Side-chain substitutions in a minibinder against CEACAM5

The target is an Ig-like C2-type domain of the human cell adhesion molecule CEACAM5.

Target sequence: PKPSISSNNSKPVEDKDAVAFTCEPEAQNTTYLWWVNGQSLPVSPRLQLSNGNRTLTLFNVTRNDARAYVCGIQNSVSANRSDPVTLD

Starting binder sequence: GPIDIPVIDEDGNKATEQIGGNPHSKNIVSAAYYAGGEDEDGEPELRFAVIKKKYLKKFLKKIKKYKNPTTKEATELLKEVIEEAEKDQ

This is the structural model for those sequences.
Amino acid sequence: PKPSISSNNSKPVEDKDAVAFTCEPEAQNTTYLWWVNGQSLPVSPRLQLSNGNRTLTLFNVTRNDARAYVCGIQNSVSANRSDPVTLD
Amino acid sequence: GPIDIPVIDEDGNKATEQIGGNPHSKNIVSAAYYAGGEDEDGEPELRFAVIKKKYLKKFLKKIKKYKNPTTKEATELLKEVIEEAEKDQ
């Protein structure tokens, strides 16, 4: 099945709010992968993976964070990716 | 969790290329990876392969020889190794 990304804050306040993206659905024996703007995940103190890589949290949102976020799920038999989600 | 490969992205910034690698059976792994391909919308195309474990190990050995591989270098090397692995099946 194709995963989706949910967000805890669709309209975050710049320089104040954090946004947590969660890759759905939760499943056992599943590996979660993330990409931003069609590239590898940036190394940044403002980006944190948690919940077994299922949740990607972006602290202190800026205008430069209006990027396309994609997650992937994988188990022993298949892998699928989400449609991209962009912050406004 | 995924295999995290430290890379330098197109902008010259540090990044992590993530590769999924789940056991499938003895000496066989399921690999999920970004192969440098994009779909119609320009987003990364996630690919999936069931390959002999030795090929994932081969990729990891080769990429360790790079000090600061770019995302492109890591993607091309992985693509090359996966193609080799698929011919062996």
């Amino acid at each position: 099945p194709k995963p989706s990304i949910s967000s805890n804050n669709s309209k975050p306040v710049e320089d104040k709010d954090a946004v947590a993206f969660t890759c759905e659905p939760e499943a056992q024996n599943t590996t979660y992968l993330w990409w931003v703007n069609g590239q590898s995940l940036p190394v940044s103190p403002r980006l944190q993976l948690s919940n077994g890589n299922r949740t990607l949290t972006l602290f202190n949102v800026t205008r430069n964070d209006a990027r396309a976020y994609v997650c992937g799920i994988q188990n022993s038999v298949s892998a699928n990716r989400s449609d991209p989600v962009t912050l406004d | 969790g995924p295999i995290d490969i430290p890379v330098i992205d197109e902008d010259g910034n540090k990044a992590t290329e993530q590769i999924g690698g789940n056991p499938h059976s003895k000496n066989i792994v399921s690999a999920a990876y970004y192969a440098g391909g994009e779909d119609e919308d320009g987003e990364p195309e996630l690919r999936f392969a069931v390959i002999k474990k030795k090929y994932l190990k081969k990729f990891l050995k080769k990429i360790k020889k790079y000090k600061n591989p770019t995302t492109k270098e890591a993607t091309e090397l992985l693509k090359e190794v996966i193609e080799e692995a698929e011919k062996d099946q």

All structures and changes in binding described here come from computation, not from measurement.

1. The first variant makes the substitution G21→V in strand 2 of the starting binder, the initial reference. The glycine only grazes target Q74. Predicted affinity rises, and the variant becomes the reference. The V21 backbone hydrogen-bonds to target Q74, as do the side chains of binder N22 and S30. S30 also gains a bond to the target N75 backbone, while binder H24 loses one to target S76. Valine favors an extended backbone and probably steadies the strand.

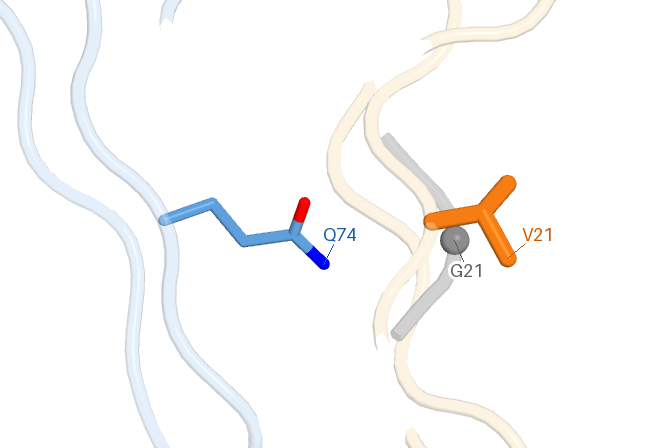
G21→V beside target Q74, with the old side chain in gray, the new one in orange and target residues in blue. Dashes in these pictures mark polar contacts in a single prediction; some don't hold up in repeat predictions, and the text doesn't count them.

2. T75→R alters a residue of binder helix 2 that has no lasting contact with the target. The variant is predicted to bind more tightly and is carried forward. Arginine hydrogen-bonds to the backbone of target G38, apparently spanning a gap too wide for threonine.

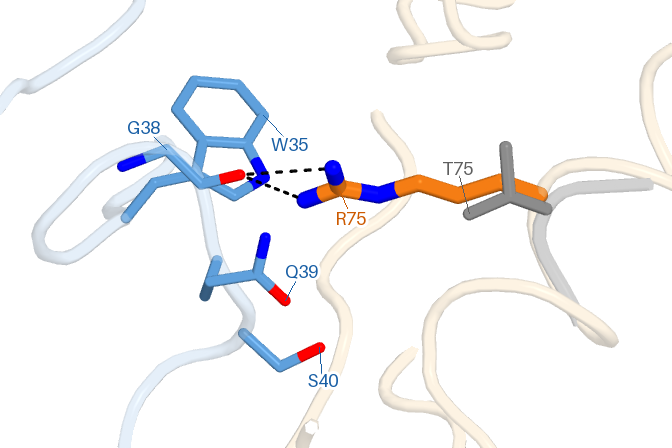
T75→R with target W35, G38, Q39 and S40.

3. P2→N replaces a proline near the binder's N terminus that rests against target T31, L33 and N53. Predicted binding is essentially unchanged, and P2 stays. Asparagine hydrogen-bonds to target N53 and the Y32 backbone, and the binder G1 backbone bonds to target T31. These polar contacts may simply repay the lost packing.

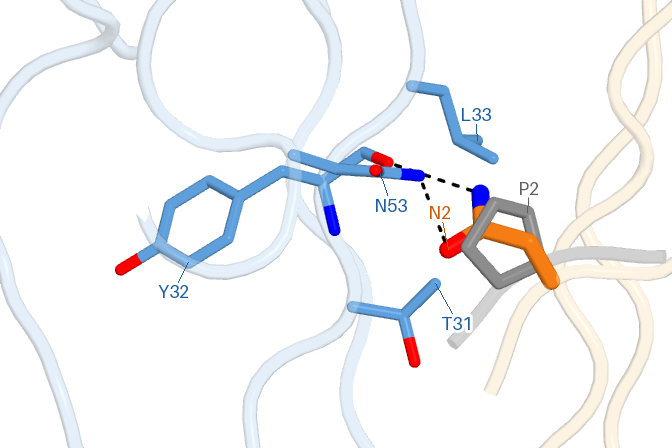
P2→N with target T31, Y32, L33 and N53.

4. T16→I lies in binder strand 2, where threonine pairs backbone to backbone with target L41. The variant scores level with the reference and is set aside. Isoleucine keeps that bond and adds packing against target V43, which suggests that the main chain matters more here than the side chain.

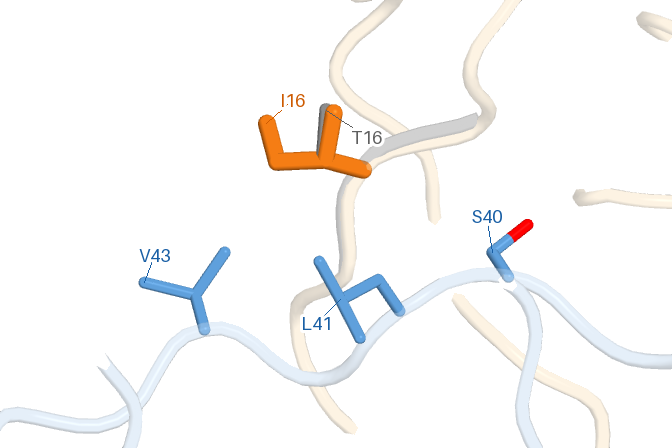
T16→I with target S40, L41 and V43.

5. H24→E changes a strand 2 histidine in marginal contact with target S76. Predicted affinity holds steady, and the reference stands. Glutamate settles against S76, but binder N22 loses its contacts with target Q74, so gain and loss may cancel.

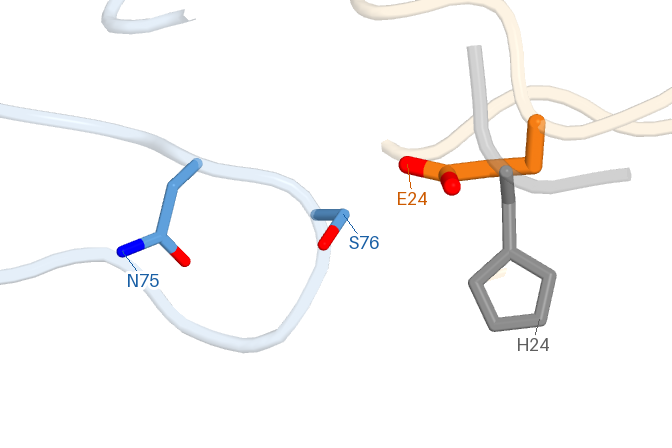
H24→E with target N75 and S76.

6. S30→L replaces a serine in binder strand 3 that hydrogen-bonds to target Q74 and to the backbones of N75 and S76. The variant is predicted to bind worse, and S30 is retained. Leucine keeps the main-chain bond to target Q74 and lies against Q74, V77 and S78, but the hydroxyl's bonds vanish, as does the bond from binder N22 to the Q74 backbone. Nonpolar bulk seems a poor exchange for this polar network.

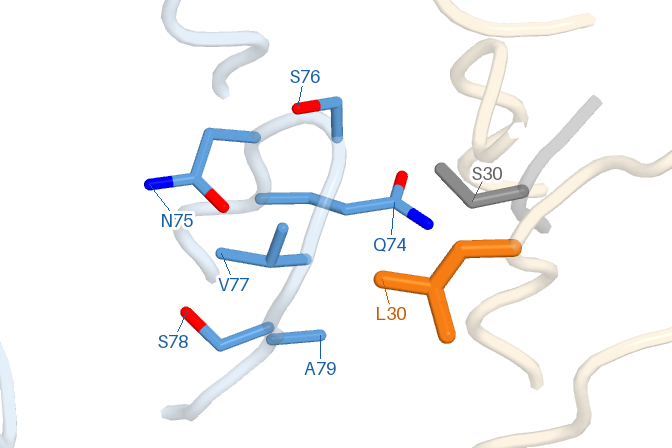
S30→L with the target segment from Q74 to A79.

7. K14→R concerns a strand 2 lysine that leans on target V43 and pairs with its backbone. The substitution is computed to be neutral and is not kept. Arginine preserves the backbone bond without the packing, again pointing to the main chain as the useful contact.

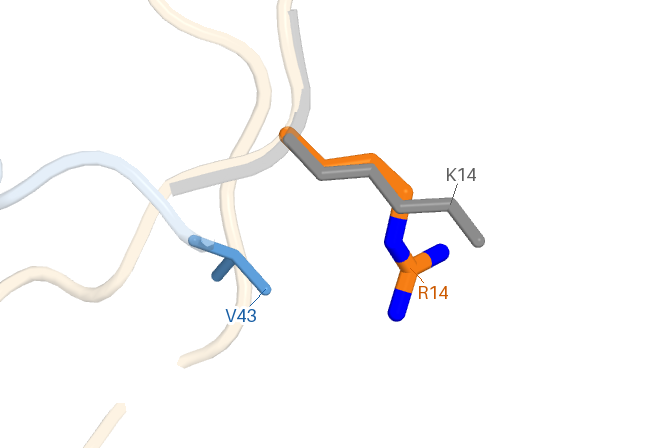
K14→R beside target V43.

8. Y34→I and F48→V are made together in binder strands 3 and 4. The tyrosine contacts target W35, and the phenylalanine covers target Q74, V77, S78 and A79. The pair scores about the same as the reference, and neither is adopted. I34 still meets W35, while V48 reaches only V77 and S78. Smaller hydrophobic residues appear adequate, although opposing effects could be hidden within the pair.

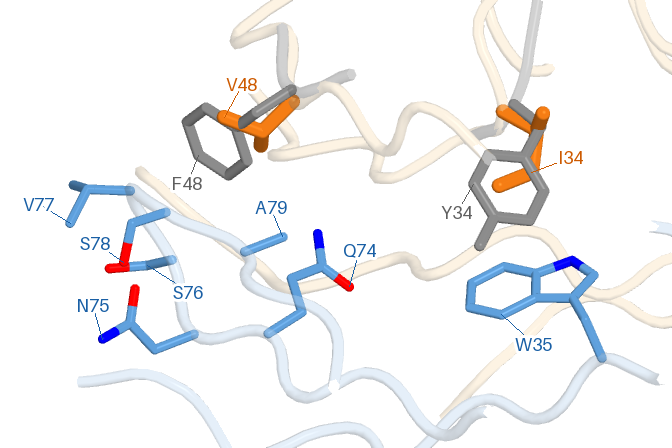
Y34→I and F48→V with target W35 and the segment from Q74 to A79.

9. E10→H replaces a binder loop glutamate lying against target Q39. The variant is predicted to bind better and becomes the reference. Histidine scarcely reaches Q39, and a salt bridge between binder D39 and target R81 disappears. The contacts do not explain the gain.

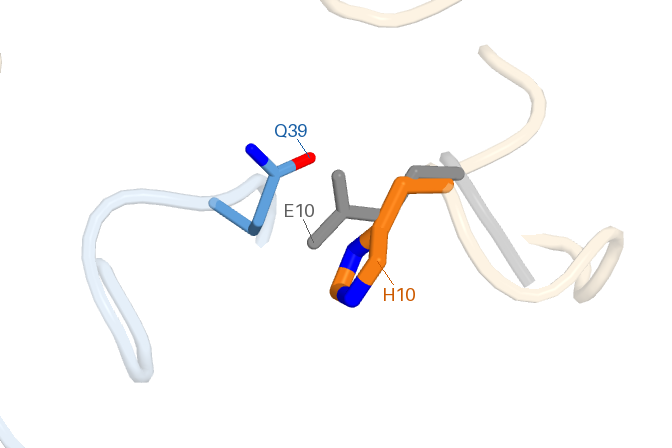
E10→H beside target Q39.

10. H10→E restores the loop glutamate, together with A31→I in binder strand 3. The histidine and alanine only brush target Q39 and Q74, respectively. Predicted affinity hardly moves, so the reference keeps H10 and A31. E10 rests on Q39 again, I31 remains peripheral, and binder S30 gains a bond to the target S76 backbone. The reversal might have been expected to cost something, but the pair does not separate the two effects.

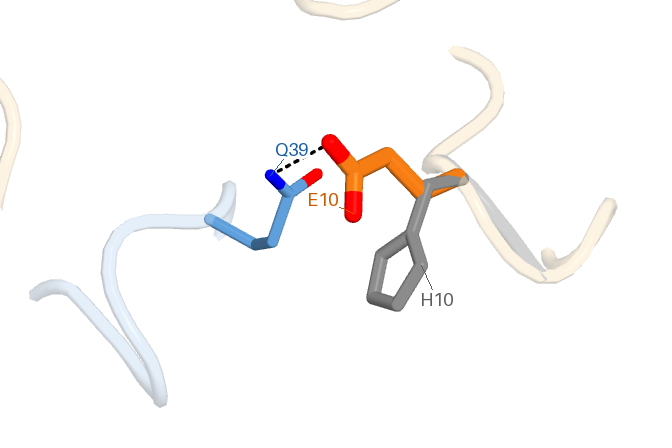
H10→E beside target Q39.

11. A31→I is now made alone, at the strand 3 alanine on the fringe of target Q74. The variant is predicted to bind about as well as the reference and is not retained. Isoleucine makes no firmer contact, and binder F48 slips off target S76. Added bulk here seems to offer the target little.

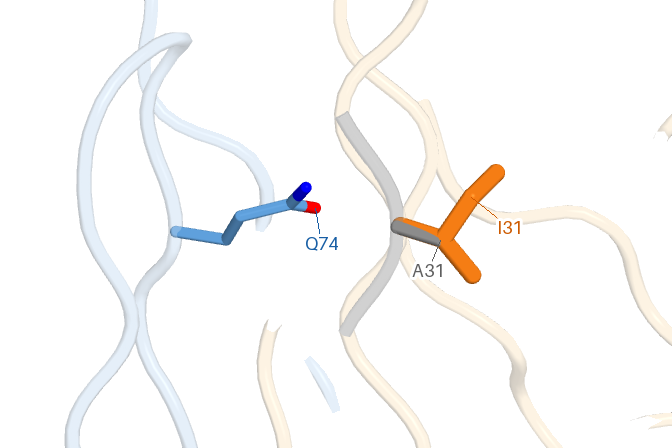
A31→I beside target Q74.

12. I19→Q changes a strand 2 isoleucine that makes only glancing contact with target L33. The variant scores far below the reference and is dropped. No reliable bound arrangement emerges, so new contacts cannot be assigned. Isoleucine may support the binder's own fold, holding the strand in place in a way that polar glutamine cannot.

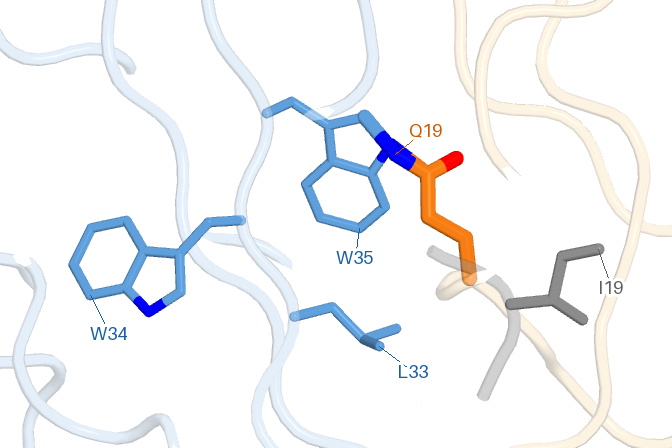
I19→Q with target L33, W34 and W35.

13. T16→L and N22→P both fall in binder strand 2. T16 pairs with the target L41 backbone, while N22 hydrogen-bonds to target T31 and Q74 and touches N75. Predicted affinity falls, and both are discarded. L16 keeps its backbone bond and adds contact with target V43. P22 lies against target S76 but makes none of the asparagine's bonds. Their loss is a plausible cause, especially as isoleucine is tolerated at position 16, but neither substitution is tested alone.

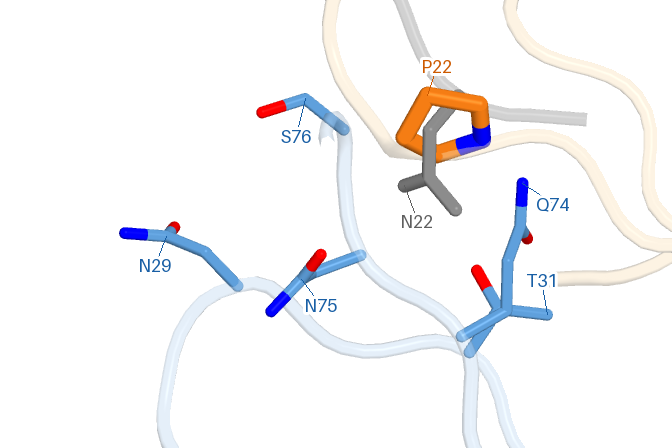
N22→P with target N29, T31, Q74, N75 and S76.

14. E17→M replaces a strand 2 glutamate that hydrogen-bonds to target W35 and S40. The variant is predicted to bind much more weakly, and E17 stays. Methionine hardly meets S40, and the bonds from binder T71 to target S40 and from binder R75 to target G38 also go. The carboxylate probably anchors a polar cluster that a thioether cannot sustain.

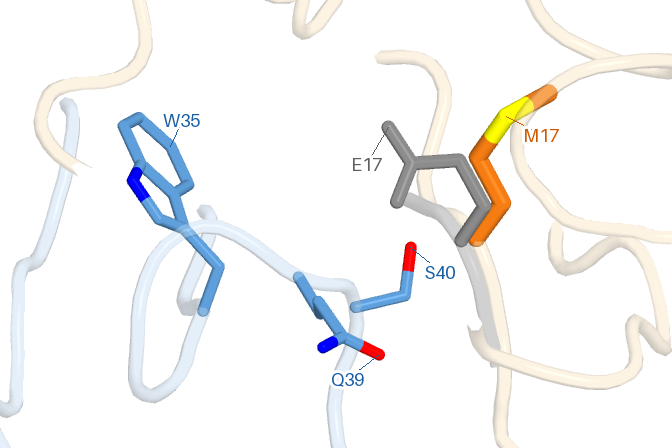
E17→M with target W35, Q39 and S40.

15. Q18→I and Y34→L are combined in binder strands 2 and 3. The glutamine rests on target L33 and bonds to the W34 backbone; the tyrosine now contacts target W35 and G38 and hydrogen-bonds to R81. The pair is computed to be favorable and enters the reference. I18 lies against target L33 and L34 against W35, without the former hydrogen bonds. Binder A32 also reaches target L33, and the binder G37 backbone bonds to target Q39. Aliphatic side chains may suit this nonpolar patch better, though the gain cannot be assigned to either one.

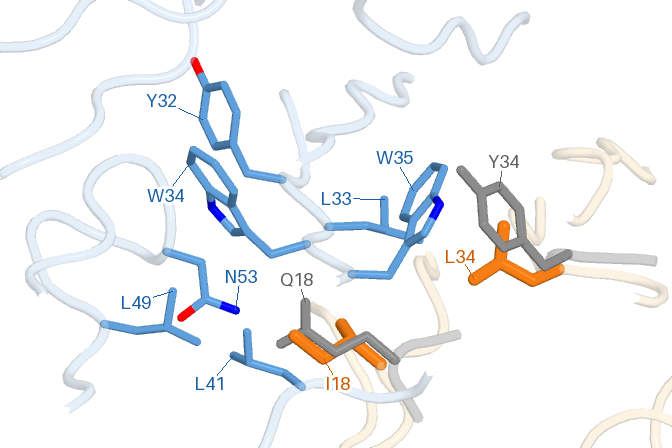
Q18→I and Y34→L with target residues including L33, W34, W35 and L41.

16. A15→H enlarges a strand 2 alanine that sits against target S40. Predicted affinity falls sharply, and alanine is kept. Histidine hydrogen-bonds to S40 and touches target L41 and P42, but binder E17 loses its bond to S40 and binder N22 loses one to target Q74. Despite its added contacts, the ring probably crowds the site and displaces a more valuable interaction.

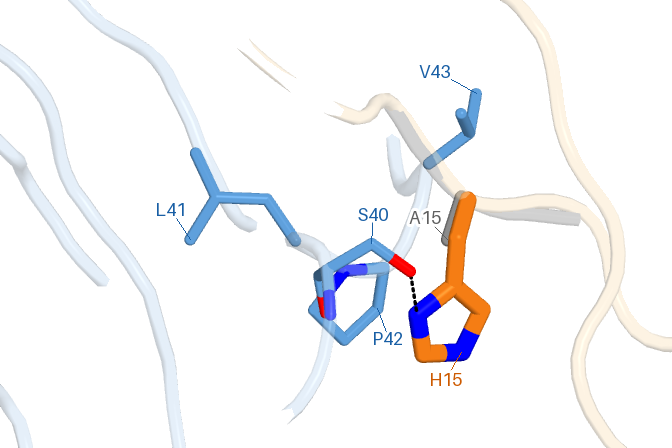
A15→H with target S40, L41, P42 and V43.

17. L46→F replaces a leucine in binder strand 4 that nestles among target W35, A79, N80 and R81. The substitution is computed to be unfavorable and is left out. Phenylalanine keeps these partners and adds target L33, but binder A32 loses contact with L33, and binder G37 and F48 part from target Q39 and S76, respectively. The larger ring may push its neighbors out of position.

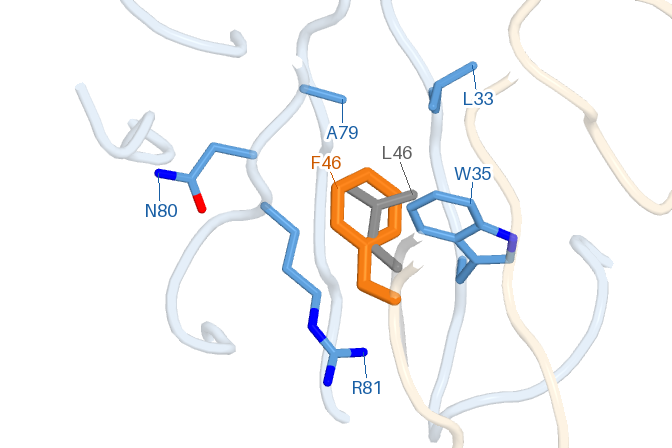
L46→F with target L33, W35, A79, N80 and R81.

18. V21→N changes the strand 2 valine whose backbone bonds to target Q74. The variant scores on a par with the reference, which remains in place. Asparagine keeps the bond, and binder E43 gains a salt bridge to target R81. Since both residues serve, valine's advantage over glycine may reflect a less flexible backbone more than hydrophobicity or branching.

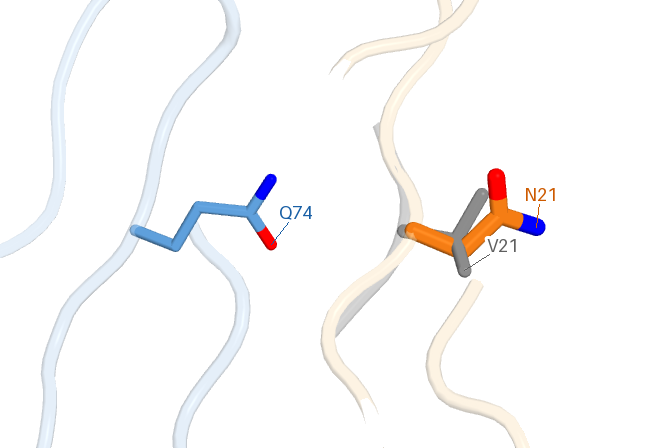
V21→N beside target Q74.

The best design overall is variant 15, which carries E10→H, Q18→I, G21→V, Y34→L and T75→R. It is predicted to bind far better than the starting binder, and its interface is modelled with confidence.

Final binder sequence: GPIDIPVIDHDGNKATEIIGVNPHSKNIVSAAYLAGGEDEDGEPELRFAVIKKKYLKKFLKKIKKYKNPTTKEARELLKEVIEEAEKDQ

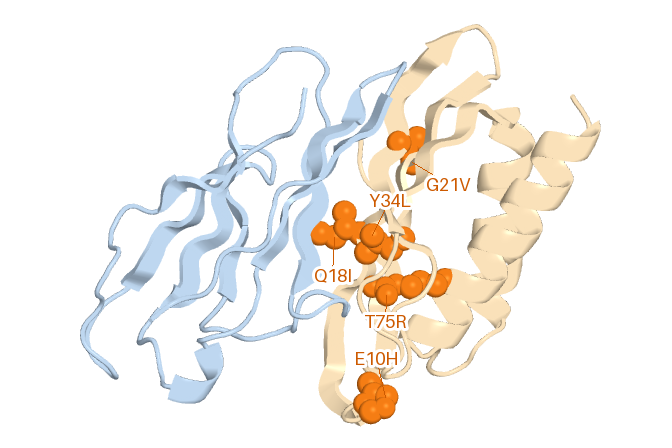
The final complex, with the target in pale blue, the binder in pale orange and side chains that differ from the start as orange spheres.

The predictions favor a binder that pairs its backbone with target V43 and L41 through positions 14 and 16, where the side chains have some latitude. Position 21 adds a backbone bond to target Q74, for which valine or asparagine appears preferable to glycine. Two polar sites are more exacting. Around target G38 and S40, the preferred binder residues are E17 as a hydrogen-bond acceptor, a small A15 beside it and a long donor, R75. Around target T31, Q74 and N75, they are the short polar residues N22 and S30.

Between these sites, the predictions favor covering target L33 and W35 with medium-sized aliphatic side chains at binder positions 18, 34 and 46, while a hydrophobic residue at 48 lies along target V77 and S78. Binder I19 is worth preserving despite its scant contact, and the case for H10 is less clear. The changes to avoid are nonpolar replacements at 17 and 30, rings at 15 and 46, a polar residue such as glutamine at 19, and possibly proline at 22.